# A nanobody against ribonuclease P protein

The target is the protein component of ribonuclease P from Katanobacteria, part of the enzyme that trims precursor tRNA.

Target sequence: MLLSNERLTKSNDINRVLSRGKKIHTPFFVLIYDNFSQDASVYAFVAGKKVGNAIKRNRAKRILREAVRTLEHKLPAGFRFVFVARKASSESTMPIVKNSIESIRSRIK

Starting nanobody: EVQLVESGGGLVQAGGSLRLSCVASGIGFYLEFYAWYRQPPGNERDWVATIVLKSTVYADSVKGRFTVSRDNAKNTLYLQMNSLEPEDTATYYCWDLLEGIWGQGTLVTVSS

This is the structural model for those sequences.
Amino acid sequence: MLLSNERLTKSNDINRVLSRGKKIHTPFFVLIYDNFSQDASVYAFVAGKKVGNAIKRNRAKRILREAVRTLEHKLPAGFRFVFVARKASSESTMPIVKNSIESIRSRIK
Amino acid sequence: EVQLVESGGGLVQAGGSLRLSCVASGIGFYLEFYAWYRQPPGNERDWVATIVLKSTVYADSVKGRFTVSRDNAKNTLYLQMNSLEPEDTATYYCWDLLEGIWGQGTLVTVSS
Repeated sequence: MLLSNERLTKSNDINRVLSRGKKIHTPFFVLIYDNFSQDASVYAFVAGKKVGNAIKRNRAKRILREAVRTLEHKLPAGFRFVFVARKASSESTMPIVKNSIESIRSRIK
Repeated sequence: EVQLVESGGGLVQAGGSLRLSCVASGIGFYLEFYAWYRQPPGNERDWVATIVLKSTVYADSVKGRFTVSRDNAKNTLYLQMNSLEPEDTATYYCWDLLEGIWGQGTLVTVSS
């Protein structure tokens, strides 16, 4: 589990990131992020009905959270990150999704 | 593949109203991750409003005057624009967050 101070929880804040943030598309998720006024980064994980039913949506979010929590190298500090699950993440495994996150981390600036 | 087609733009007097539509096409479609943007003549695109799942967020400049709604049966997003001002003159675009796709735009001209 991510620490409580690493969670982006307010829906207005999540919506602001999603509307204005920089975007990286992958087969498993879309990562949207913007600058944060604090030193530590915060994270949100969302899944819409396009992913599937509630079980599939919860699975997709859990895989993304665990993938982020277990990254070999942390994502850069100073950002608000929102991971929007795509259908493929609910049909995948944590290690596969984790590799996808690691493959794009150098693009986060 | 998702395609977005905006419509409903036109000429309207200040204080007037218009309703824009964005028809989305694609497989397994849910209107959950979309935004409206506008580009005033000679300027950059500005964010107007975002739909994320069940929530909407508006830019301060349009809050209270513009309302986003959707009709999932018709795969259509709406932007209801009330109390229009000349500074609302712009080409309005809808945007699909998940696919990274823009519509072609619809021009709104607000005259005084």

Numbering runs sequentially along each chain, without an antibody scheme. The target's site includes a helix bearing Asn15 and Ser19, a hydrophobic patch around Leu18, Val30 and Val84, and a basic edge formed by Lys49, Lys50 and Arg86. All structures and effects on binding here are computed predictions, not measurements. Each trial edits the best design so far, the incumbent.

## The basic edge and the hydrophobic patch

Trial 1 changes valine 52 to serine and leucine 98 to glutamate. Predicted affinity rises relative to the starting design, and both edits are kept. In CDR2, Ser52 trades packing on target Leu18 for a hydrogen bond to target Asn15, while binder Phe33 picks up Leu18. In CDR3, Glu98 gives up target Val84 for a salt bridge with target Lys50 and a backbone hydrogen bond to target Arg86. An acid plausibly suits this basic edge, though either edit could be responsible.

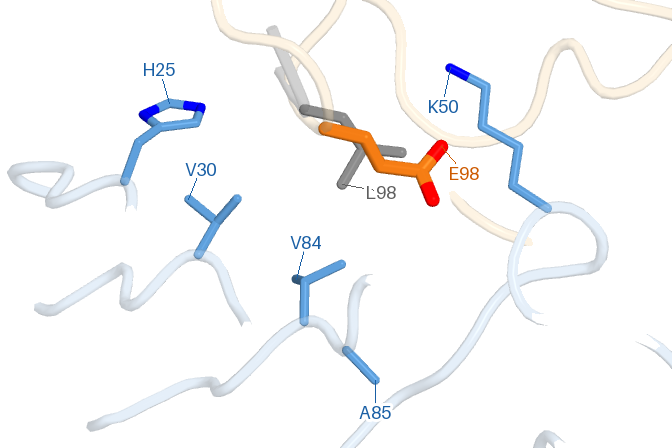
Leucine 98 to glutamate near target Lys50 and Val84, with the old side chain gray, the new one orange and target residues blue. Each close-up shows one of several predicted models, with close polar atoms joined by dashes; some don't hold up in repeat predictions, and the text doesn't count them.

Trial 2 changes valine 57 to tyrosine, aspartate 96 to glutamine and leucine 97 to threonine. With these in place, the target is predicted to be engaged far worse, and no reliable pose emerges. In the incumbent, Val57 rests on target Asn15, Asp96 pairs with target Lys50, and Leu97 nestles against target Leu18, Val30, Ile32 and Val84. Losing charge and hydrophobic bulk together may explain the drop.

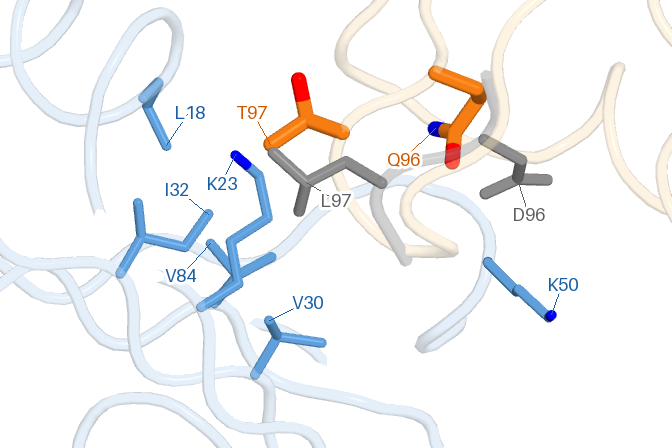
Leucine 97 to threonine and aspartate 96 to glutamine, with target Val30, Lys50 and Val84.

Trial 3 introduces tyrosine 30 to glutamate, serine 55 to aspartate and glutamate 99 to glycine, and the result is a predicted decline in binding. Glu30, in CDR1, keeps target Lys49 but loses target Lys50. Asp55 adds a hydrogen bond to target Ser11, and binder Tyr34 gains one to Lys50. Gly99, however, cannot form the old salt bridges to target Lys50 and Arg86, which is a likely cost.

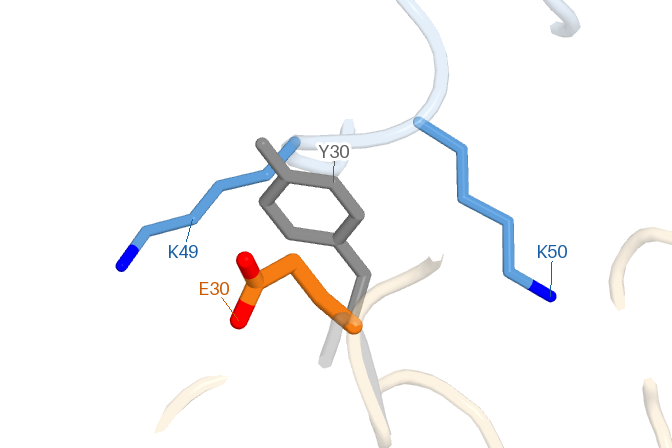
Tyrosine 30 to glutamate beside target Lys49 and Lys50.

Trial 4 changes serine 55 to threonine and leucine 97 to serine. Predicted affinity falls sharply, and the complex cannot be modelled with confidence. Threonine retains a hydroxyl like the one Ser55 offers target Asn15, so suspicion falls on Ser97, which is small and polar for a hydrophobic patch.

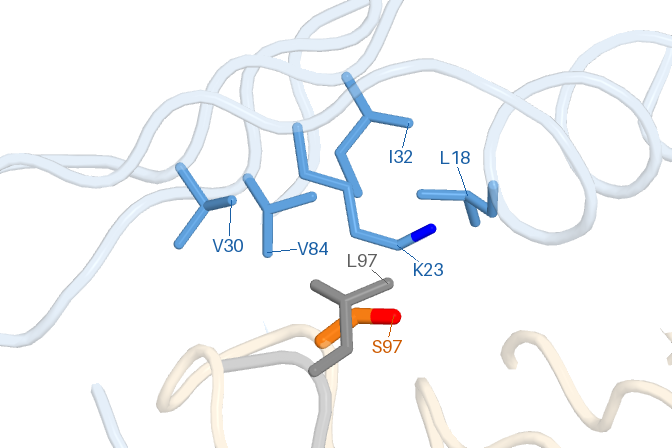
Leucine 97 to serine among target Leu18, Val30, Ile32 and Val84.

## The CDR1 and CDR2 contacts

Trial 5 changes phenylalanine 33 to leucine, leucine 53 to arginine and valine 57 to histidine. The target is engaged far worse in the prediction, with no dependable pose. The incumbent's Phe33 covers target Leu18, Val46 and Val84, which leucine may do less fully. Leu53 has no lasting contact and Val57 lies against target Asn15, but their contributions cannot be separated.

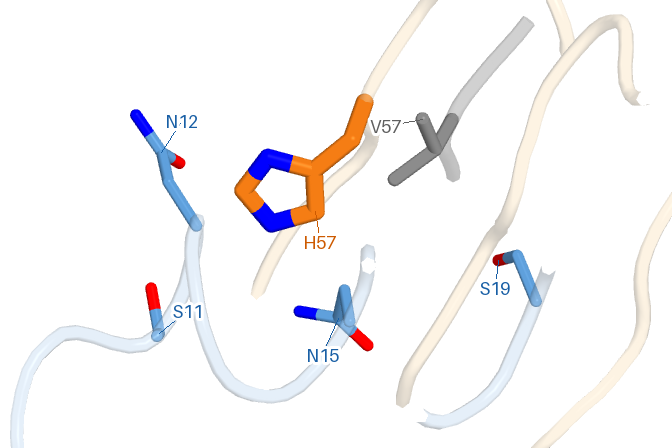
Valine 57 to histidine near target Asn15 and Ser19.

Trial 6 brings in tyrosine 30 to phenylalanine, leucine 53 to glutamine and glycine 100 to isoleucine, giving a steep decline in predicted binding. The pose becomes uncertain. Phenylalanine preserves the ring that Tyr30 lays against target Lys49 and Lys50. Gly100 hydrogen-bonds to target His25 through its backbone, and a branched side chain might disturb that geometry.

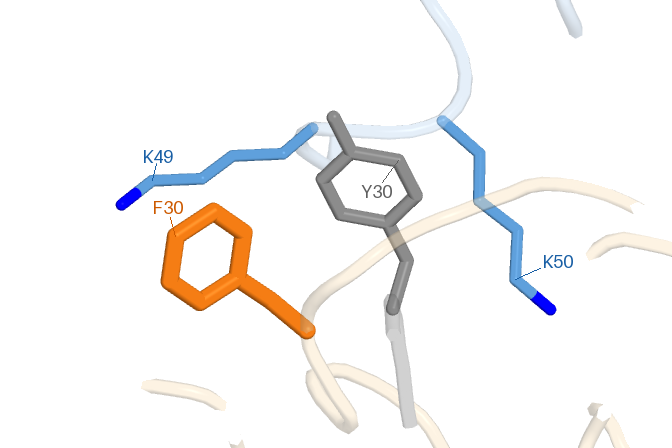
Tyrosine 30 to phenylalanine beside target Lys49 and Lys50.

## CDR3 and the helix face

Trial 7 changes glutamate 99 to aspartate alone. Predicted affinity rises, and the edit joins the incumbent. Both acids form salt bridges with target Lys50 and Arg86, so the contacts do not explain the gain. Perhaps the shorter side chain gives up less freedom on binding.

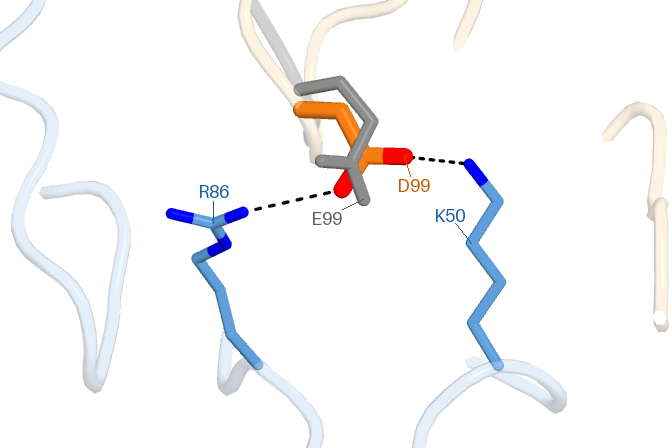
Glutamate 99 to aspartate with target Lys50 and Arg86.

Trial 8 changes threonine 50 and leucine 97 both to arginine. The variant is predicted to engage the target far worse and has no trustworthy pose. The incumbent's Thr50 hydrogen-bonds to target Ser19, while Leu97 sits on target Val30 and Val84. Long, positive side chains probably fit these places poorly, especially on an already basic protein.

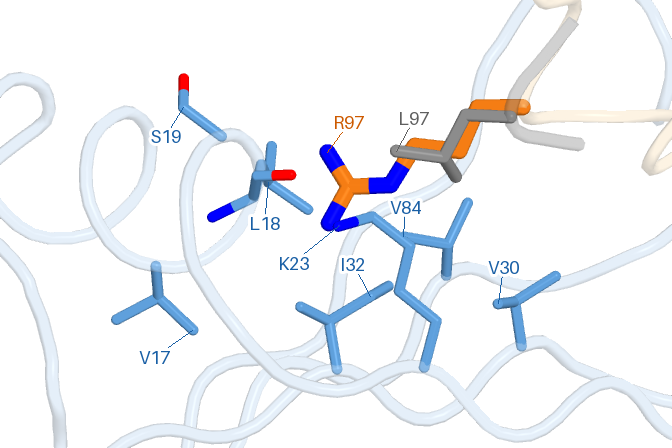
Leucine 97 to arginine, laid onto the incumbent's pose, near target Leu18, Val30 and Val84.

Trial 9 introduces serine 52 to leucine, valine 57 to glutamate and aspartate 99 to threonine, and modelled binding declines. Leu52 replaces a hydrogen bond to target Asn15 with packing on Asn15 and Leu18, and Glu57 loses target Ser19. Thr99 forfeits the salt bridges to target Lys50 and Arg86. Binder Tyr34 and Glu98 gain polar contacts with Lys50, apparently without making up the loss.

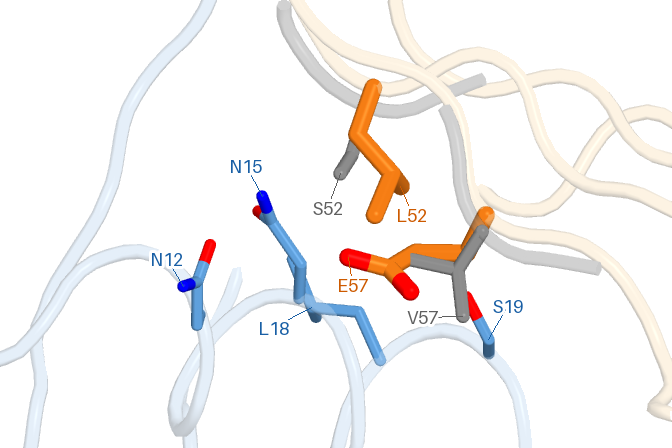
Valine 57 to glutamate and serine 52 to leucine, with target Asn15, Leu18 and Ser19.

Trial 10 changes glutamate 32 to glutamine and threonine 50 to tyrosine. Predicted affinity falls a long way. Gln32 keeps the contacts with target Gly48 and Lys49 but carries no charge. Tyr50 leans on target Leu18 and Ser19, losing the hydrogen bond to Ser19. Either the missing charge or the bulky ring could be the cause.

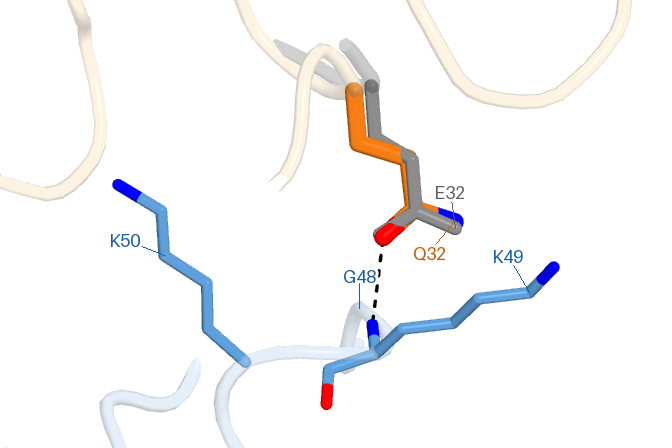
Glutamate 32 to glutamine beside target Gly48, Lys49 and Lys50.

Trial 11 changes valine 57 to alanine, alanine 59 to valine and aspartate 99 to serine. The target is predicted to be engaged far worse, without a credible pose. The incumbent's Val57 touches target Asn15 and Ser19, while Ala59 makes no consistent contact. Once again a decline accompanies removal of the acid at binder position 99, suggesting that its salt bridges matter.

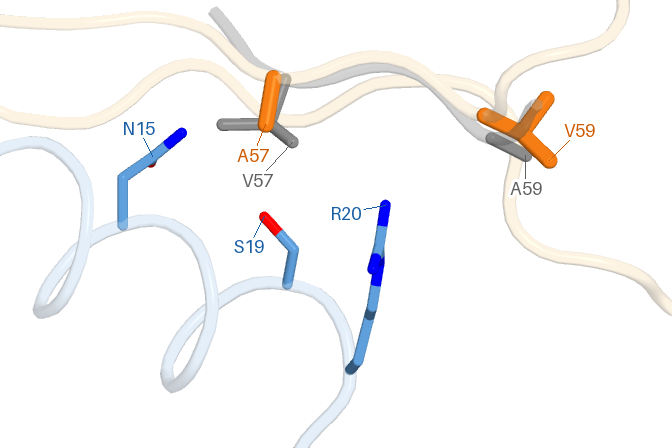
Valine 57 to alanine and alanine 59 to valine, near target Asn15, Ser19 and Arg20.

## The rim and center of the interface

Trial 12 introduces glycine 28 to tyrosine and serine 55 to histidine, with no clear shift in predicted binding, so the incumbent stays. Where glycine only grazes target Lys50, Tyr28 lies against it and hydrogen-bonds to target Lys87. His55 keeps target Asn15 and adds a hydrogen bond to target Ser11. Such rim contacts may earn little because water competes for the same partners.

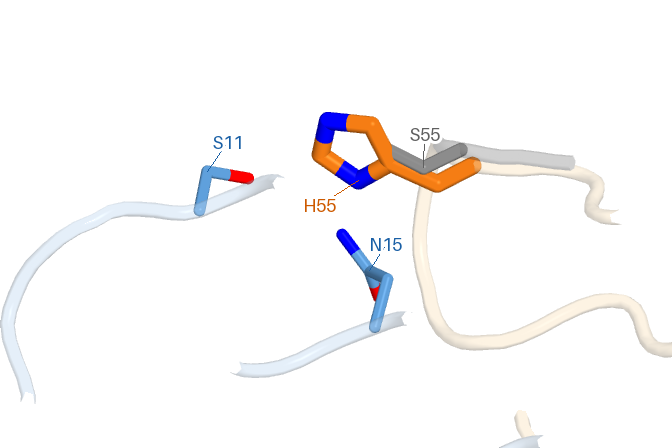
Serine 55 to histidine with target Ser11 and Asn15.

Trial 13 changes tyrosine 58 to phenylalanine and glutamate 98 to aspartate. Predicted affinity drops steeply, and no convincing pose is found. The incumbent's Tyr58 only brushes target Arg20, whereas Glu98 lies along target Lys50 and makes a backbone hydrogen bond to target Arg86. Aspartate may be too short here, although the lost tyrosine hydroxyl could also matter.

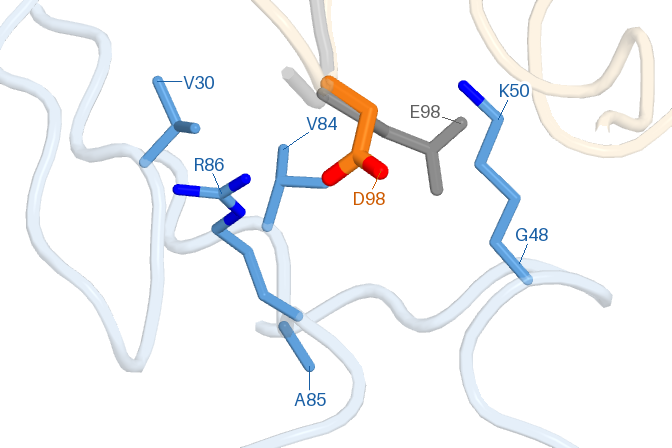
Glutamate 98 to aspartate near target Lys50, Val84 and Arg86.

Trial 14 changes only leucine 97 to asparagine. The target is engaged far worse in the model, and the pose is unreliable. This edit shows that replacing Leu97 is enough to cause a large predicted loss. Asparagine is similar in size but polar, so target Val30 and Val84 probably need a hydrophobic partner. That fits the threonine, serine and arginine variants too.

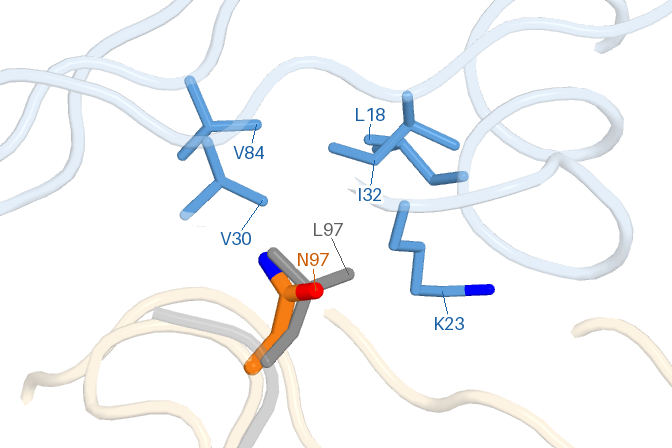
Leucine 97 to asparagine, laid onto the incumbent's pose, near target Val30, Ile32 and Val84.

## The CDR1 and CDR2 periphery

Trial 15 introduces glutamate 32 to aspartate, serine 52 to alanine and lysine 54 to aspartate. Predicted binding improves, and all are carried forward. Asp32 retains the charge and the hydrogen bond to the backbone of target Lys49. Ala52 gives up its hydrogen bond to target Asn15, but binder Thr50 gains one through the backbone, and binder Phe33 reaches target Ala47. Position 54 makes no stable contact either way, though reversing its charge may help against a basic target.

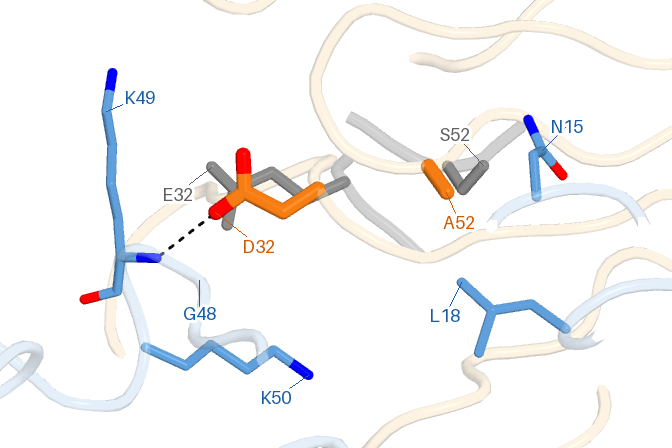
Glutamate 32 to aspartate and serine 52 to alanine, with target Asn15, Leu18 and Lys49.

Trial 16 changes phenylalanine 29 to valine, tyrosine 30 to alanine and valine 57 to alanine. Predicted affinity rises, making this the incumbent. Position 29 stays clear of the target, Ala30 still meets target Lys49 and Lys50, and Ala57 keeps target Asn15 while losing target Arg16. Binder Thr50 and Ser55 also shed some helix contacts, so the contacts leave the gain unexplained. Ala57 is tolerated here, which points toward the other edits in trial 11.

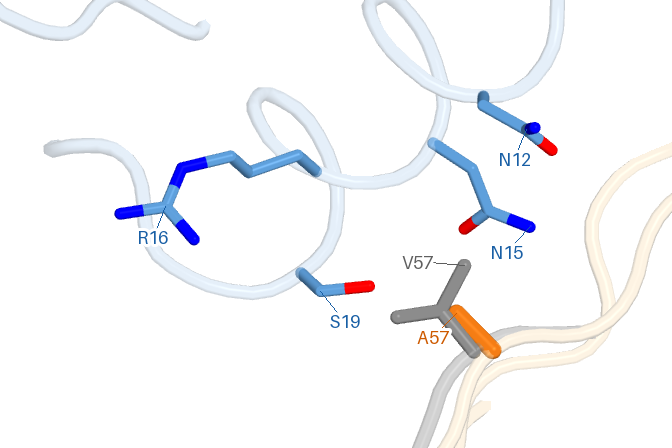
Valine 57 to alanine near target Asn15 and Arg16.

## What the target wants

The design from trial 16 is the best overall, with a confidently modelled interface and far better predicted binding than the start.

Final nanobody: EVQLVESGGGLVQAGGSLRLSCVASGIGVALDFYAWYRQPPGNERDWVATIALDSTAYADSVKGRFTVSRDNAKNTLYLQMNSLEPEDTATYYCWDLEDGIWGQGTLVTVSS

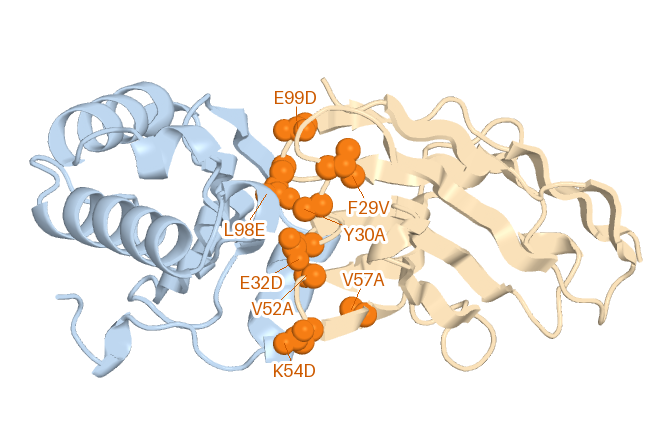
The final complex, with the target pale blue, the binder pale orange and side chains that differ from the start as orange spheres.

The predictions favor a hydrophobic center flanked by acids. Binder Leu97 and Phe33 cover the target's nonpolar patch, while Asp96, Glu98 and Asp99 meet target Lys50 and Arg86, and Asp32 holds the backbone of target Lys49. Small binder residues, including Thr50, Ser55 and Ala57, suit the helix face, and Gly100 offers its backbone to target His25.

The clearest things to avoid are a polar or charged residue at binder position 97 and a neutral one at 99. Bulk at 50 or 100, a smaller side chain at 33 and a shorter acid at 98 also look unfavorable, though that evidence comes only from combined edits.